Designing a minibinder against a bacterial histidine kinase

The target is a bacterial histidine kinase, or possibly one domain of it. The site spans the edge and face of a β-sheet, along with neighbouring helices and loops. All structures and binding outcomes here are computed, not measured.

Target sequence: MEDLSLHILDIVENATSAGATLVEIHIEVDSENNLFALRIRDDGRGMDQEMLSRVRDPFVTTRRTRRVGLGLSMLEQAAQEAGGYLRITSQPGRGTEVSAVFKADHIDRRPLGDIGLTMISLIVGSPEVDFVCECDLDGEKTSLDTREIKAEIEGAASITDPAILKLIRDLFTAN

Starting 64-residue minibinder: QAFIDDDGGVYYLDDDIIYYFVGYNPDNLDDLDDDSLLRWEARFFPPDAEDFLKLLKKALKALQ

Structure prediction before any mutation:
Amino acid sequence: MEDLSLHILDIVENATSAGATLVEIHIEVDSENNLFALRIRDDGRGMDQEMLSRVRDPFVTTRRTRRVGLGLSMLEQAAQEAGGYLRITSQPGRGTEVSAVFKADHIDRRPLGDIGLTMISLIVGSPEVDFVCECDLDGEKTSLDTREIKAEIEGAASITDPAILKLIRDLFTAN
Amino acid sequence: QAFIDDDGGVYYLDDDIIYYFVGYNPDNLDDLDDDSLLRWEARFFPPDAEDFLKLLKKALKALQ
Repeated sequence: MEDLSLHILDIVENATSAGATLVEIHIEVDSENNLFALRIRDDGRGMDQEMLSRVRDPFVTTRRTRRVGLGLSMLEQAAQEAGGYLRITSQPGRGTEVSAVFKADHIDRRPLGDIGLTMISLIVGSPEVDFVCECDLDGEKTSLDTREIKAEIEGAASITDPAILKLIRDLFTAN
Repeated sequence: QAFIDDDGGVYYLDDDIIYYFVGYNPDNLDDLDDDSLLRWEARFFPPDAEDFLKLLKKALKALQ
């Protein structure tokens, strides 16, 4: 059973392949209300109904469309397995938004995984794209916005500098 | 315009915007009152939560 961070990686890589310049990731765990929520929003090309149905259908996506849509079908499966739901909103030319909700205490809920590693992997793979990650784990908040980091280091370093990537990853490993 | 796929996912088109919903019970619209879904959408996405509920109900009615 793969963790959710691997599916986040695949979905965001689809967004960057669709020409996104900004990808926003929101993660919330609220154990008091039995909620685990994930939202991924991009400003890429978006999808129409035909493309969305192809990237979701494992029997149709054995070619190029499977490579684009693998993370979506896995996140959909993970949400259904954990007593949750998924919605996708997309408009051609306006990008895509994926929202998934899971029951936080469900025995079949996949673990979140290493979000810090996921974020630095995305940054290294697409340094020209900006990423926002807002993570709230039972009130323990972490916020990343690569636009702010790029503004602080502009002209002095690259966001892919190993020292900067270490600082970014350390944001998500609070202990 | 709405339809349901083999996995129970509901596609709904509003102009050129596609909505896809899965994990909802399309046979019982009463489950949409007071459930965790609506409280969470309103908590995290208050400008959009009422529109989401309207869209989901429209999609489910269009299947009937």

Each trial places several mutations in the binder and compares the result with the template, the best design so far.

If we introduce Asp16→Gly/Gly23→Ala, should we expect the binder to improve? No, expect a large decline. Loop residue Asp16 hydrogen-bonds to target Gln91, which a glycine side chain cannot do. Gly23, in the third strand, lies beside target Gly84 and Tyr85, where a methyl may be unwelcome. The variant has no reliable pose, so both explanations are tentative.

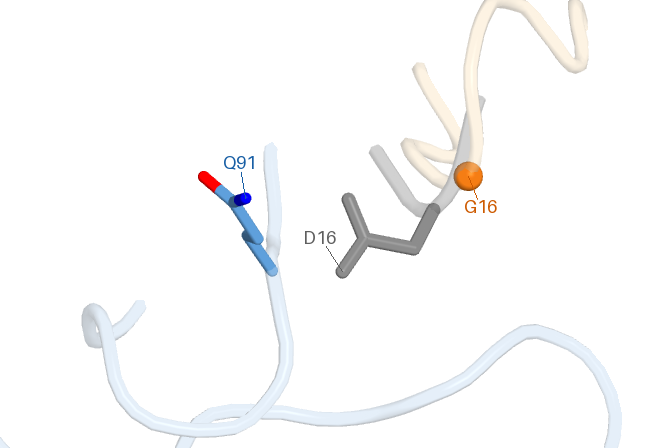
Asp16→Gly near target Gln91, overlaid on the template's pose, with the old side chain gray, the new orange and the target blue. The close-ups each come from a single predicted structure, whose polar contacts are dashed; a bond that most other predictions lack is treated as absent in the text.

For binding to the target, is Tyr12→Phe/Tyr24→Ala/Asp33→Leu an upgrade or a downgrade? A predicted upgrade, and it becomes the template. Positions 12 and 33 make no lasting target contact, and loop residue 24 mostly gives up its packing against target Tyr85. Binder Glu41 gains a hydrogen bond to target Ser99, so trimming the ring may let the binder settle differently.

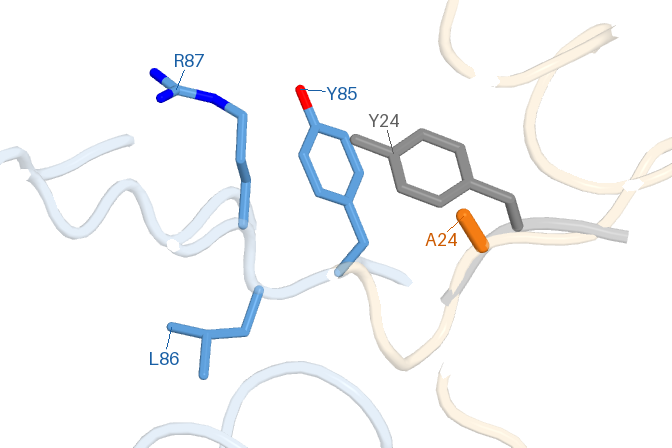
Tyr24→Ala beside target Tyr85, Leu86 and Arg87.

How should Phe3→Tyr/Tyr19→His/Phe21→Tyr rank against the template? Below it, by prediction. In the first strand, Tyr3 only grazes target Gln49, where phenylalanine packs. In the third, His19 still meets target Thr89, while Tyr21 keeps target Tyr85 but loses Arg87. Reduced packing may explain the decline.

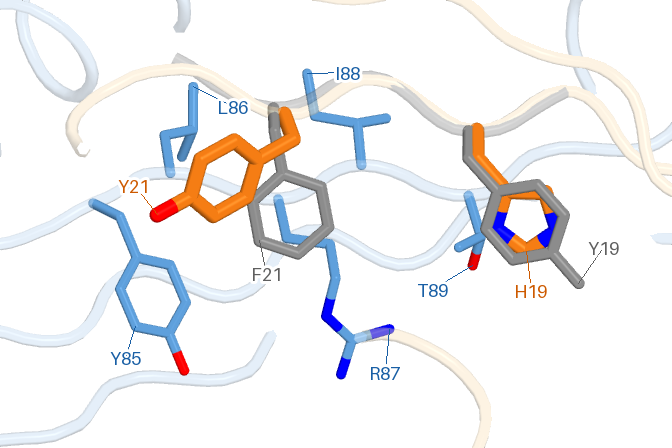
Phe21→Tyr and Tyr19→His along target residues Tyr85 to Thr89.

Should we expect Ile17→Thr/Gly23→Ala to help? No, expect a large decline. In the third strand, Thr17 trades packing on target Gln91 for a hydrogen bond, and Ala23 presses against target Tyr85. Both variants carrying Ala23 fare badly, which suggests this spot favors glycine, though neither isolates it.

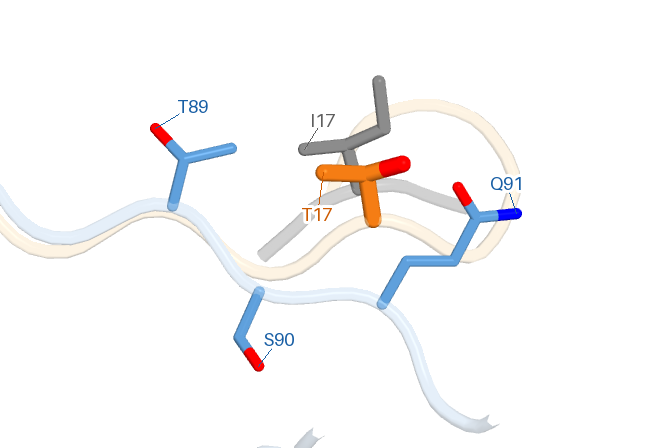
Ile17→Thr near target Thr89, Ser90 and Gln91.

Is Phe3→Met/Ile17→His/Phe21→Val an upgrade or a downgrade? A predicted downgrade. Met3 loses target Gln49, His17 shifts from target Gln91 to Thr89, and the smaller Val21 keeps target Arg87 but not Tyr85. Binder Phe45 picks up target Arg87, apparently too little to compensate.

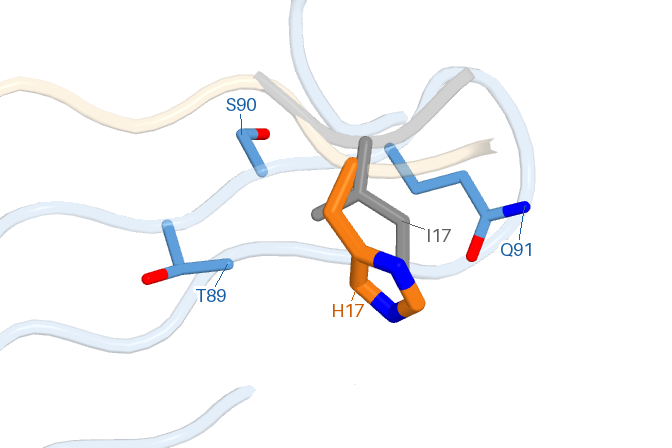
Ile17→His near target Thr89, Ser90 and Gln91.

Where should Ile4→Met/Arg43→Lys/Phe44→Arg rank? Above the template in predicted binding, so all three are kept. Position 4 stays out of contact. In the loop after the second helix, Lys43 gives up arginine's salt bridge to target Glu28, but Arg44 bridges to both Glu28 and Asp30 instead of packing on target His26 and Arg39. A positive charge plausibly suits this acidic patch, and binder Trp40 and Glu41 also gain packing.

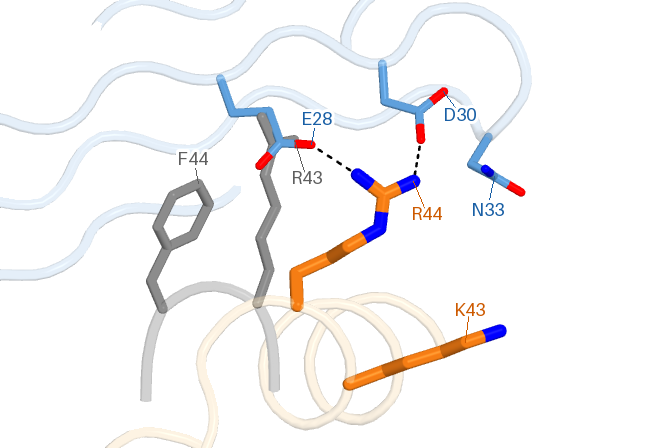
Phe44→Arg and Arg43→Lys near target Glu28, Asp30 and Asn33, with the old binder overlaid on the new pose.

If we introduce Tyr19→Lys/Tyr20→Trp/Glu41→Ser, should binding improve? No, expect a steep decline, with no dependable pose. In the template, Tyr19 rests on target Thr89 and Tyr20 hydrogen-bonds to target Arg56. Glu41, in the second helix, forms a salt bridge with target Arg87 and hydrogen bonds with Tyr85 and Ser99. Serine is uncharged and probably too short to do the same.

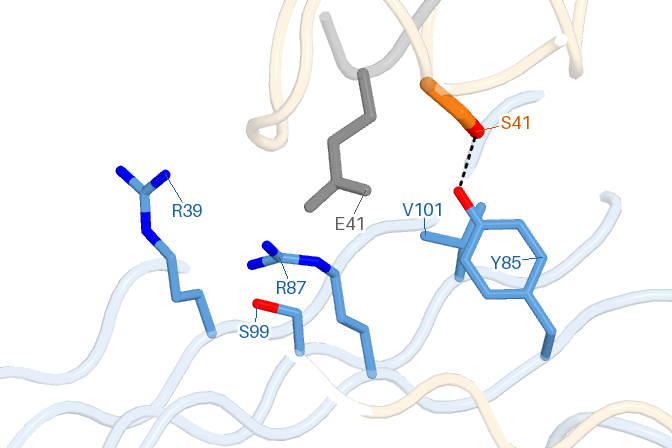
Glu41→Ser among target Arg39, Tyr85, Arg87, Ser99 and Val101.

Does Tyr20→Trp/Leu37→Pro/Phe52→Leu make an upgrade or a downgrade? A large predicted downgrade, with the binder's placement uncertain. Tryptophan lacks Tyr20's hydroxyl and may fit poorly between target Arg56 and Ile88. Proline may distort the second helix, where Leu37 nestles against target Leu35, Tyr85 and Val101. Position 52 also loses the ring that lies against target Arg87.

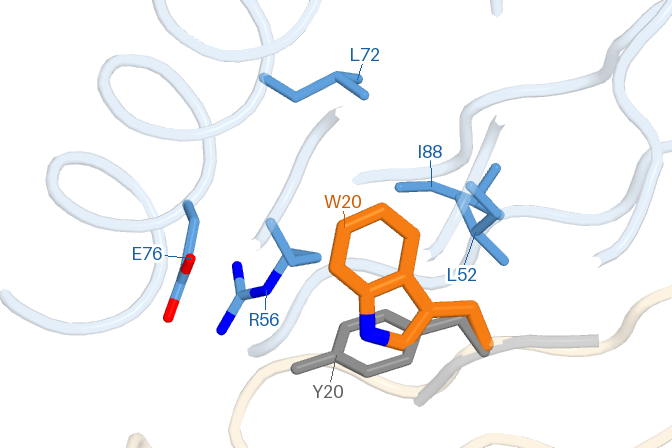
Tyr20→Trp among target Leu52, Arg56, Leu72, Glu76 and Ile88.

How should Ile18→Leu/Tyr19→Asn/Glu41→His be ranked? Far below the template, in a prediction that yields no trustworthy pose. Ile18 pairs its backbone with target Ser90 and packs on Leu52, and leucine favors strands less. Asn19 offers target Thr89 less surface, while histidine cannot supply Glu41's negative charge. Any of these could contribute.

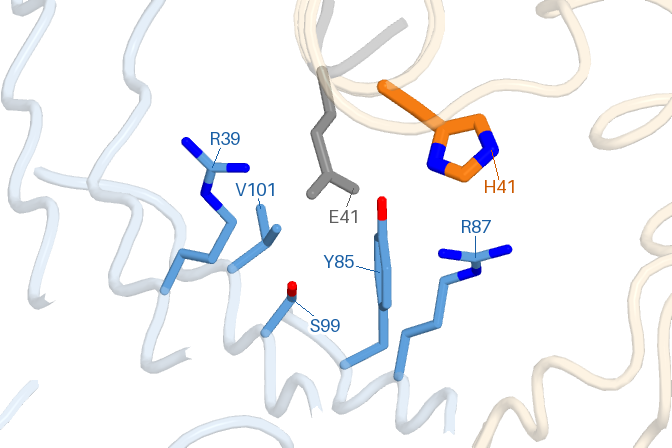
Glu41→His among target Arg39, Tyr85, Arg87, Ser99 and Val101.

Should we expect improvement from Leu37→Lys/Glu41→Gln/Ala49→Glu? No, expect a large decline and no settled pose. Lys37 puts a charge where leucine covers a largely nonpolar patch near target Lys103. Gln41 keeps glutamate's shape but cannot form its salt bridge with target Arg87. Loop residue Ala49 only brushes that arginine, and an acid there does not rescue the variant.

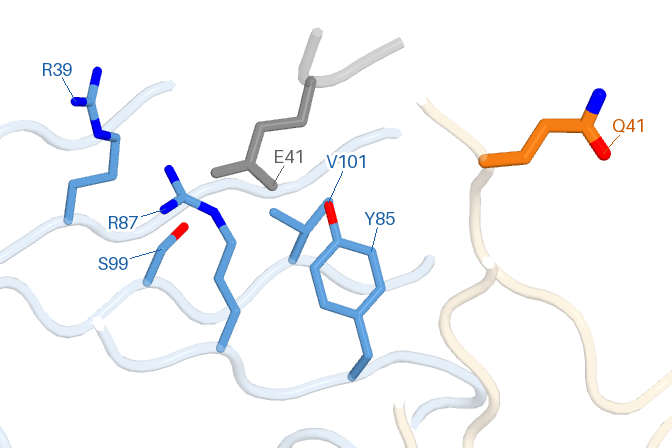
Glu41→Gln near target Arg39, Tyr85, Arg87, Ser99 and Val101, overlaid on the template's pose.

Is Phe3→Tyr/Ile18→Val an upgrade or a downgrade for binding? An expected upgrade, and both mutations join the template. Tyr3 again loosens contact with target Gln49. Val18 preserves isoleucine's packing on target Asp48, Gln49, Leu52 and Ser90, as well as the backbone pairing, and binder Leu32 now reaches target Tyr85. The smaller β-branched side chain may seat the strand better, but it is not tested alone.

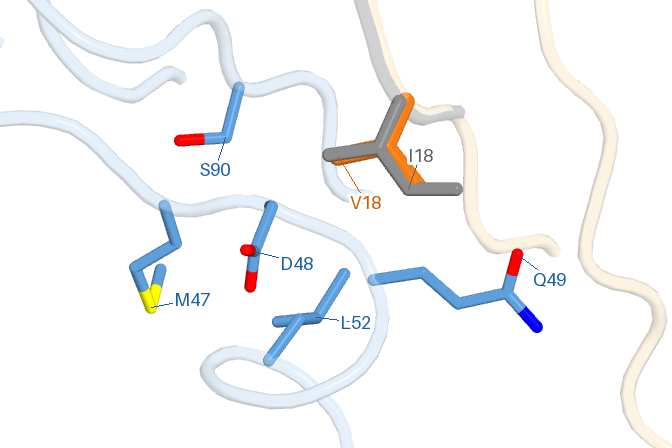
Ile18→Val among target Met47, Asp48, Gln49, Leu52 and Ser90.

Where does Ile17→Thr/Tyr19→His rank against the template? Far below it, as modelled. Thr17 only skims target Gln91, while His19 adds a hydrogen bond to target Thr89. Binder Leu32 leaves target Tyr85, and binder Asp7 approaches the like-charged target Glu76. This stretch of strand seems to need nonpolar surface more than another hydrogen bond.

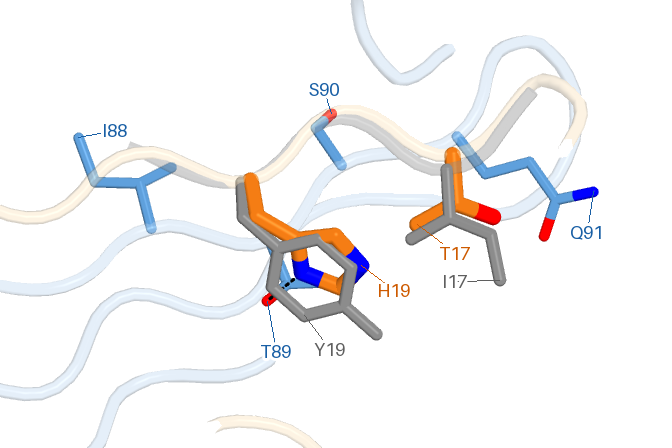
Ile17→Thr and Tyr19→His along target residues Ile88 to Gln91.

If we introduce Asp5→Gln/Leu13→His/Tyr19→Trp, should the binder improve? No, expect a large decline. In the second strand, His13 gains a hydrogen bond to target Gln49, and Trp19 still covers target Thr89. But Gln5 loses the first strand's salt bridge to target Arg56, a plausible cost. Binder Tyr11 and Leu32 also lose packing, and binder Asp7 nears target Glu76.

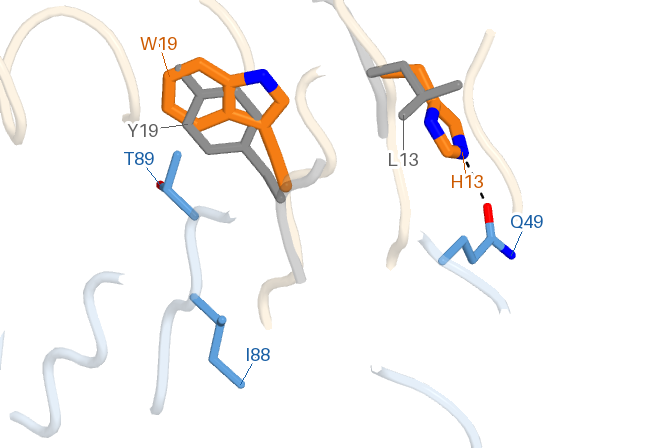
Tyr19→Trp and Leu13→His near target Gln49, Ile88 and Thr89.

Is Asp34→Glu/Arg39→Leu/Pro47→Val an upgrade or a downgrade? A large predicted downgrade. Binder Arg39, in the second helix, forms a salt bridge with target Glu28 that leucine cannot. Loop positions 34 and 47 lose only glancing contacts with target Asn33 and Arg94, and binder Leu32 leaves target Tyr85. The lost charge pair is a likely factor, though removing proline may also loosen its loop.

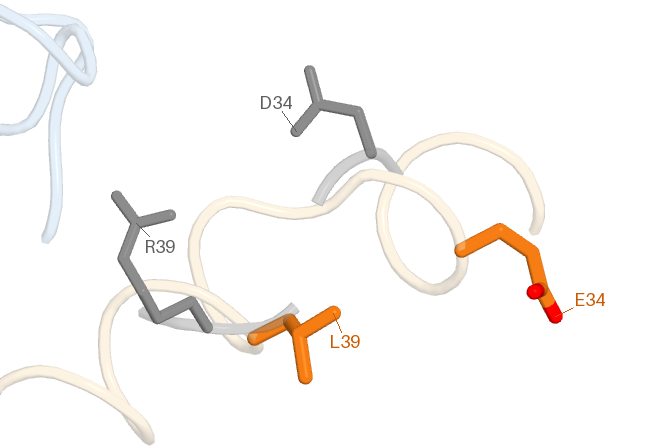
Arg39→Leu and Asp34→Glu, with the old binder overlaid on the new pose and no target residue near enough to draw.

How should Leu13→Thr/Val18→Tyr/Ala24→His be ranked? Below the template in predicted binding. Position 13 stays marginal, and His24 adds a hydrogen bond to the backbone of target Gly83. Tyr18 keeps the strand pairing but exchanges target Leu52 and Ser90 packing for Pro92, suggesting the ring is too large here. Binder Asp7 also loses its salt bridge to target Arg56.

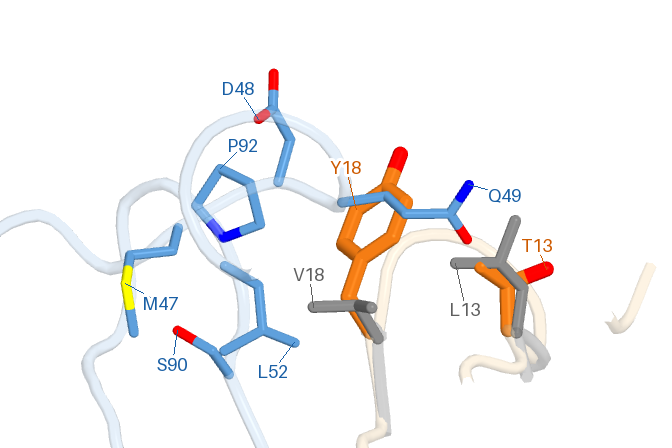
Val18→Tyr and Leu13→Thr near target Met47, Asp48, Gln49, Leu52, Ser90 and Pro92.

Should we expect Asp7→Asn/Ile17→Thr to improve binding? No, expect a decline. Loop residue 7 swaps a salt bridge with target Arg56 for a hydrogen bond with Glu76, perhaps a poor exchange. Thr17 still packs on target Gln91, but binder Leu32 loses target Tyr85. Every variant with Thr17 falls short, though always alongside another mutation.

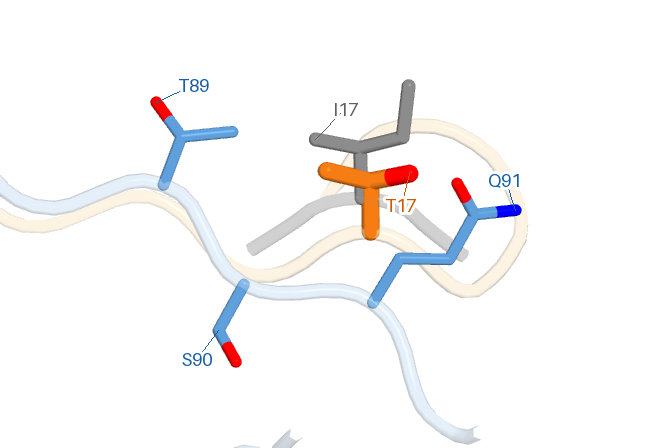
Ile17→Thr beside target Thr89, Ser90 and Gln91.

The best design overall carries Phe3→Tyr/Ile4→Met/Tyr12→Phe/Ile18→Val/Tyr24→Ala/Asp33→Leu/Arg43→Lys/Phe44→Arg. It is predicted to bind far better than the start, with a confidently modelled interface.

Final sequence: QAYMDDDGGVYFLDDDIVYYFVGANPDNLDDLLDDSLLRWEAKRFPPDAEDFLKLLKKALKALQ

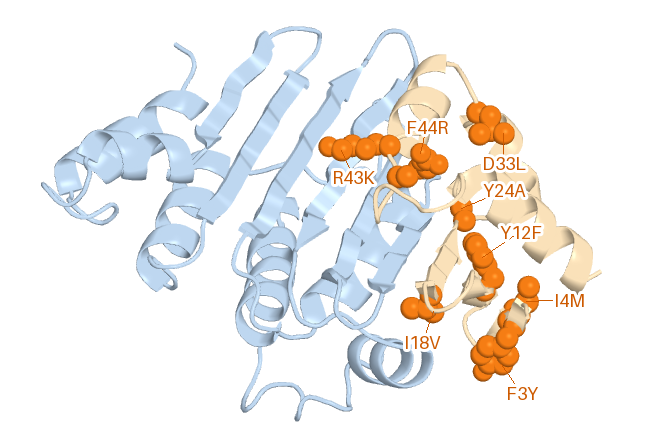
The final complex, with the target pale blue, the binder pale orange and side chains that differ from the start as orange spheres.

The predictions favor a binder that extends the target's sheet, pairing the backbones of binder residues 18, 20, 22 and 24 with target Ser90, Ile88, Leu86 and Gly84. Along that stretch they favor isoleucine at 17, a compact β-branched residue at 18, tyrosines at 19 and 20, phenylalanine at 21, and small residues at 23 and 24. On the sheet's face, binder Leu32, Leu37, Trp40 and Phe45 provide packing.

They also favor matched charges: binder Asp5 and Asp7 against target Arg56, binder Glu41 against target Arg87, and a binder arginine near target Glu28. Arg39 fills that last role in the final model, where Arg44's earlier bridges are absent. Since mutations always come in groups, individual preferences remain inferences, but the predictions argue against removing these charges, making position 17 polar, enlarging 18, 20 or 23, or putting proline or lysine at 37.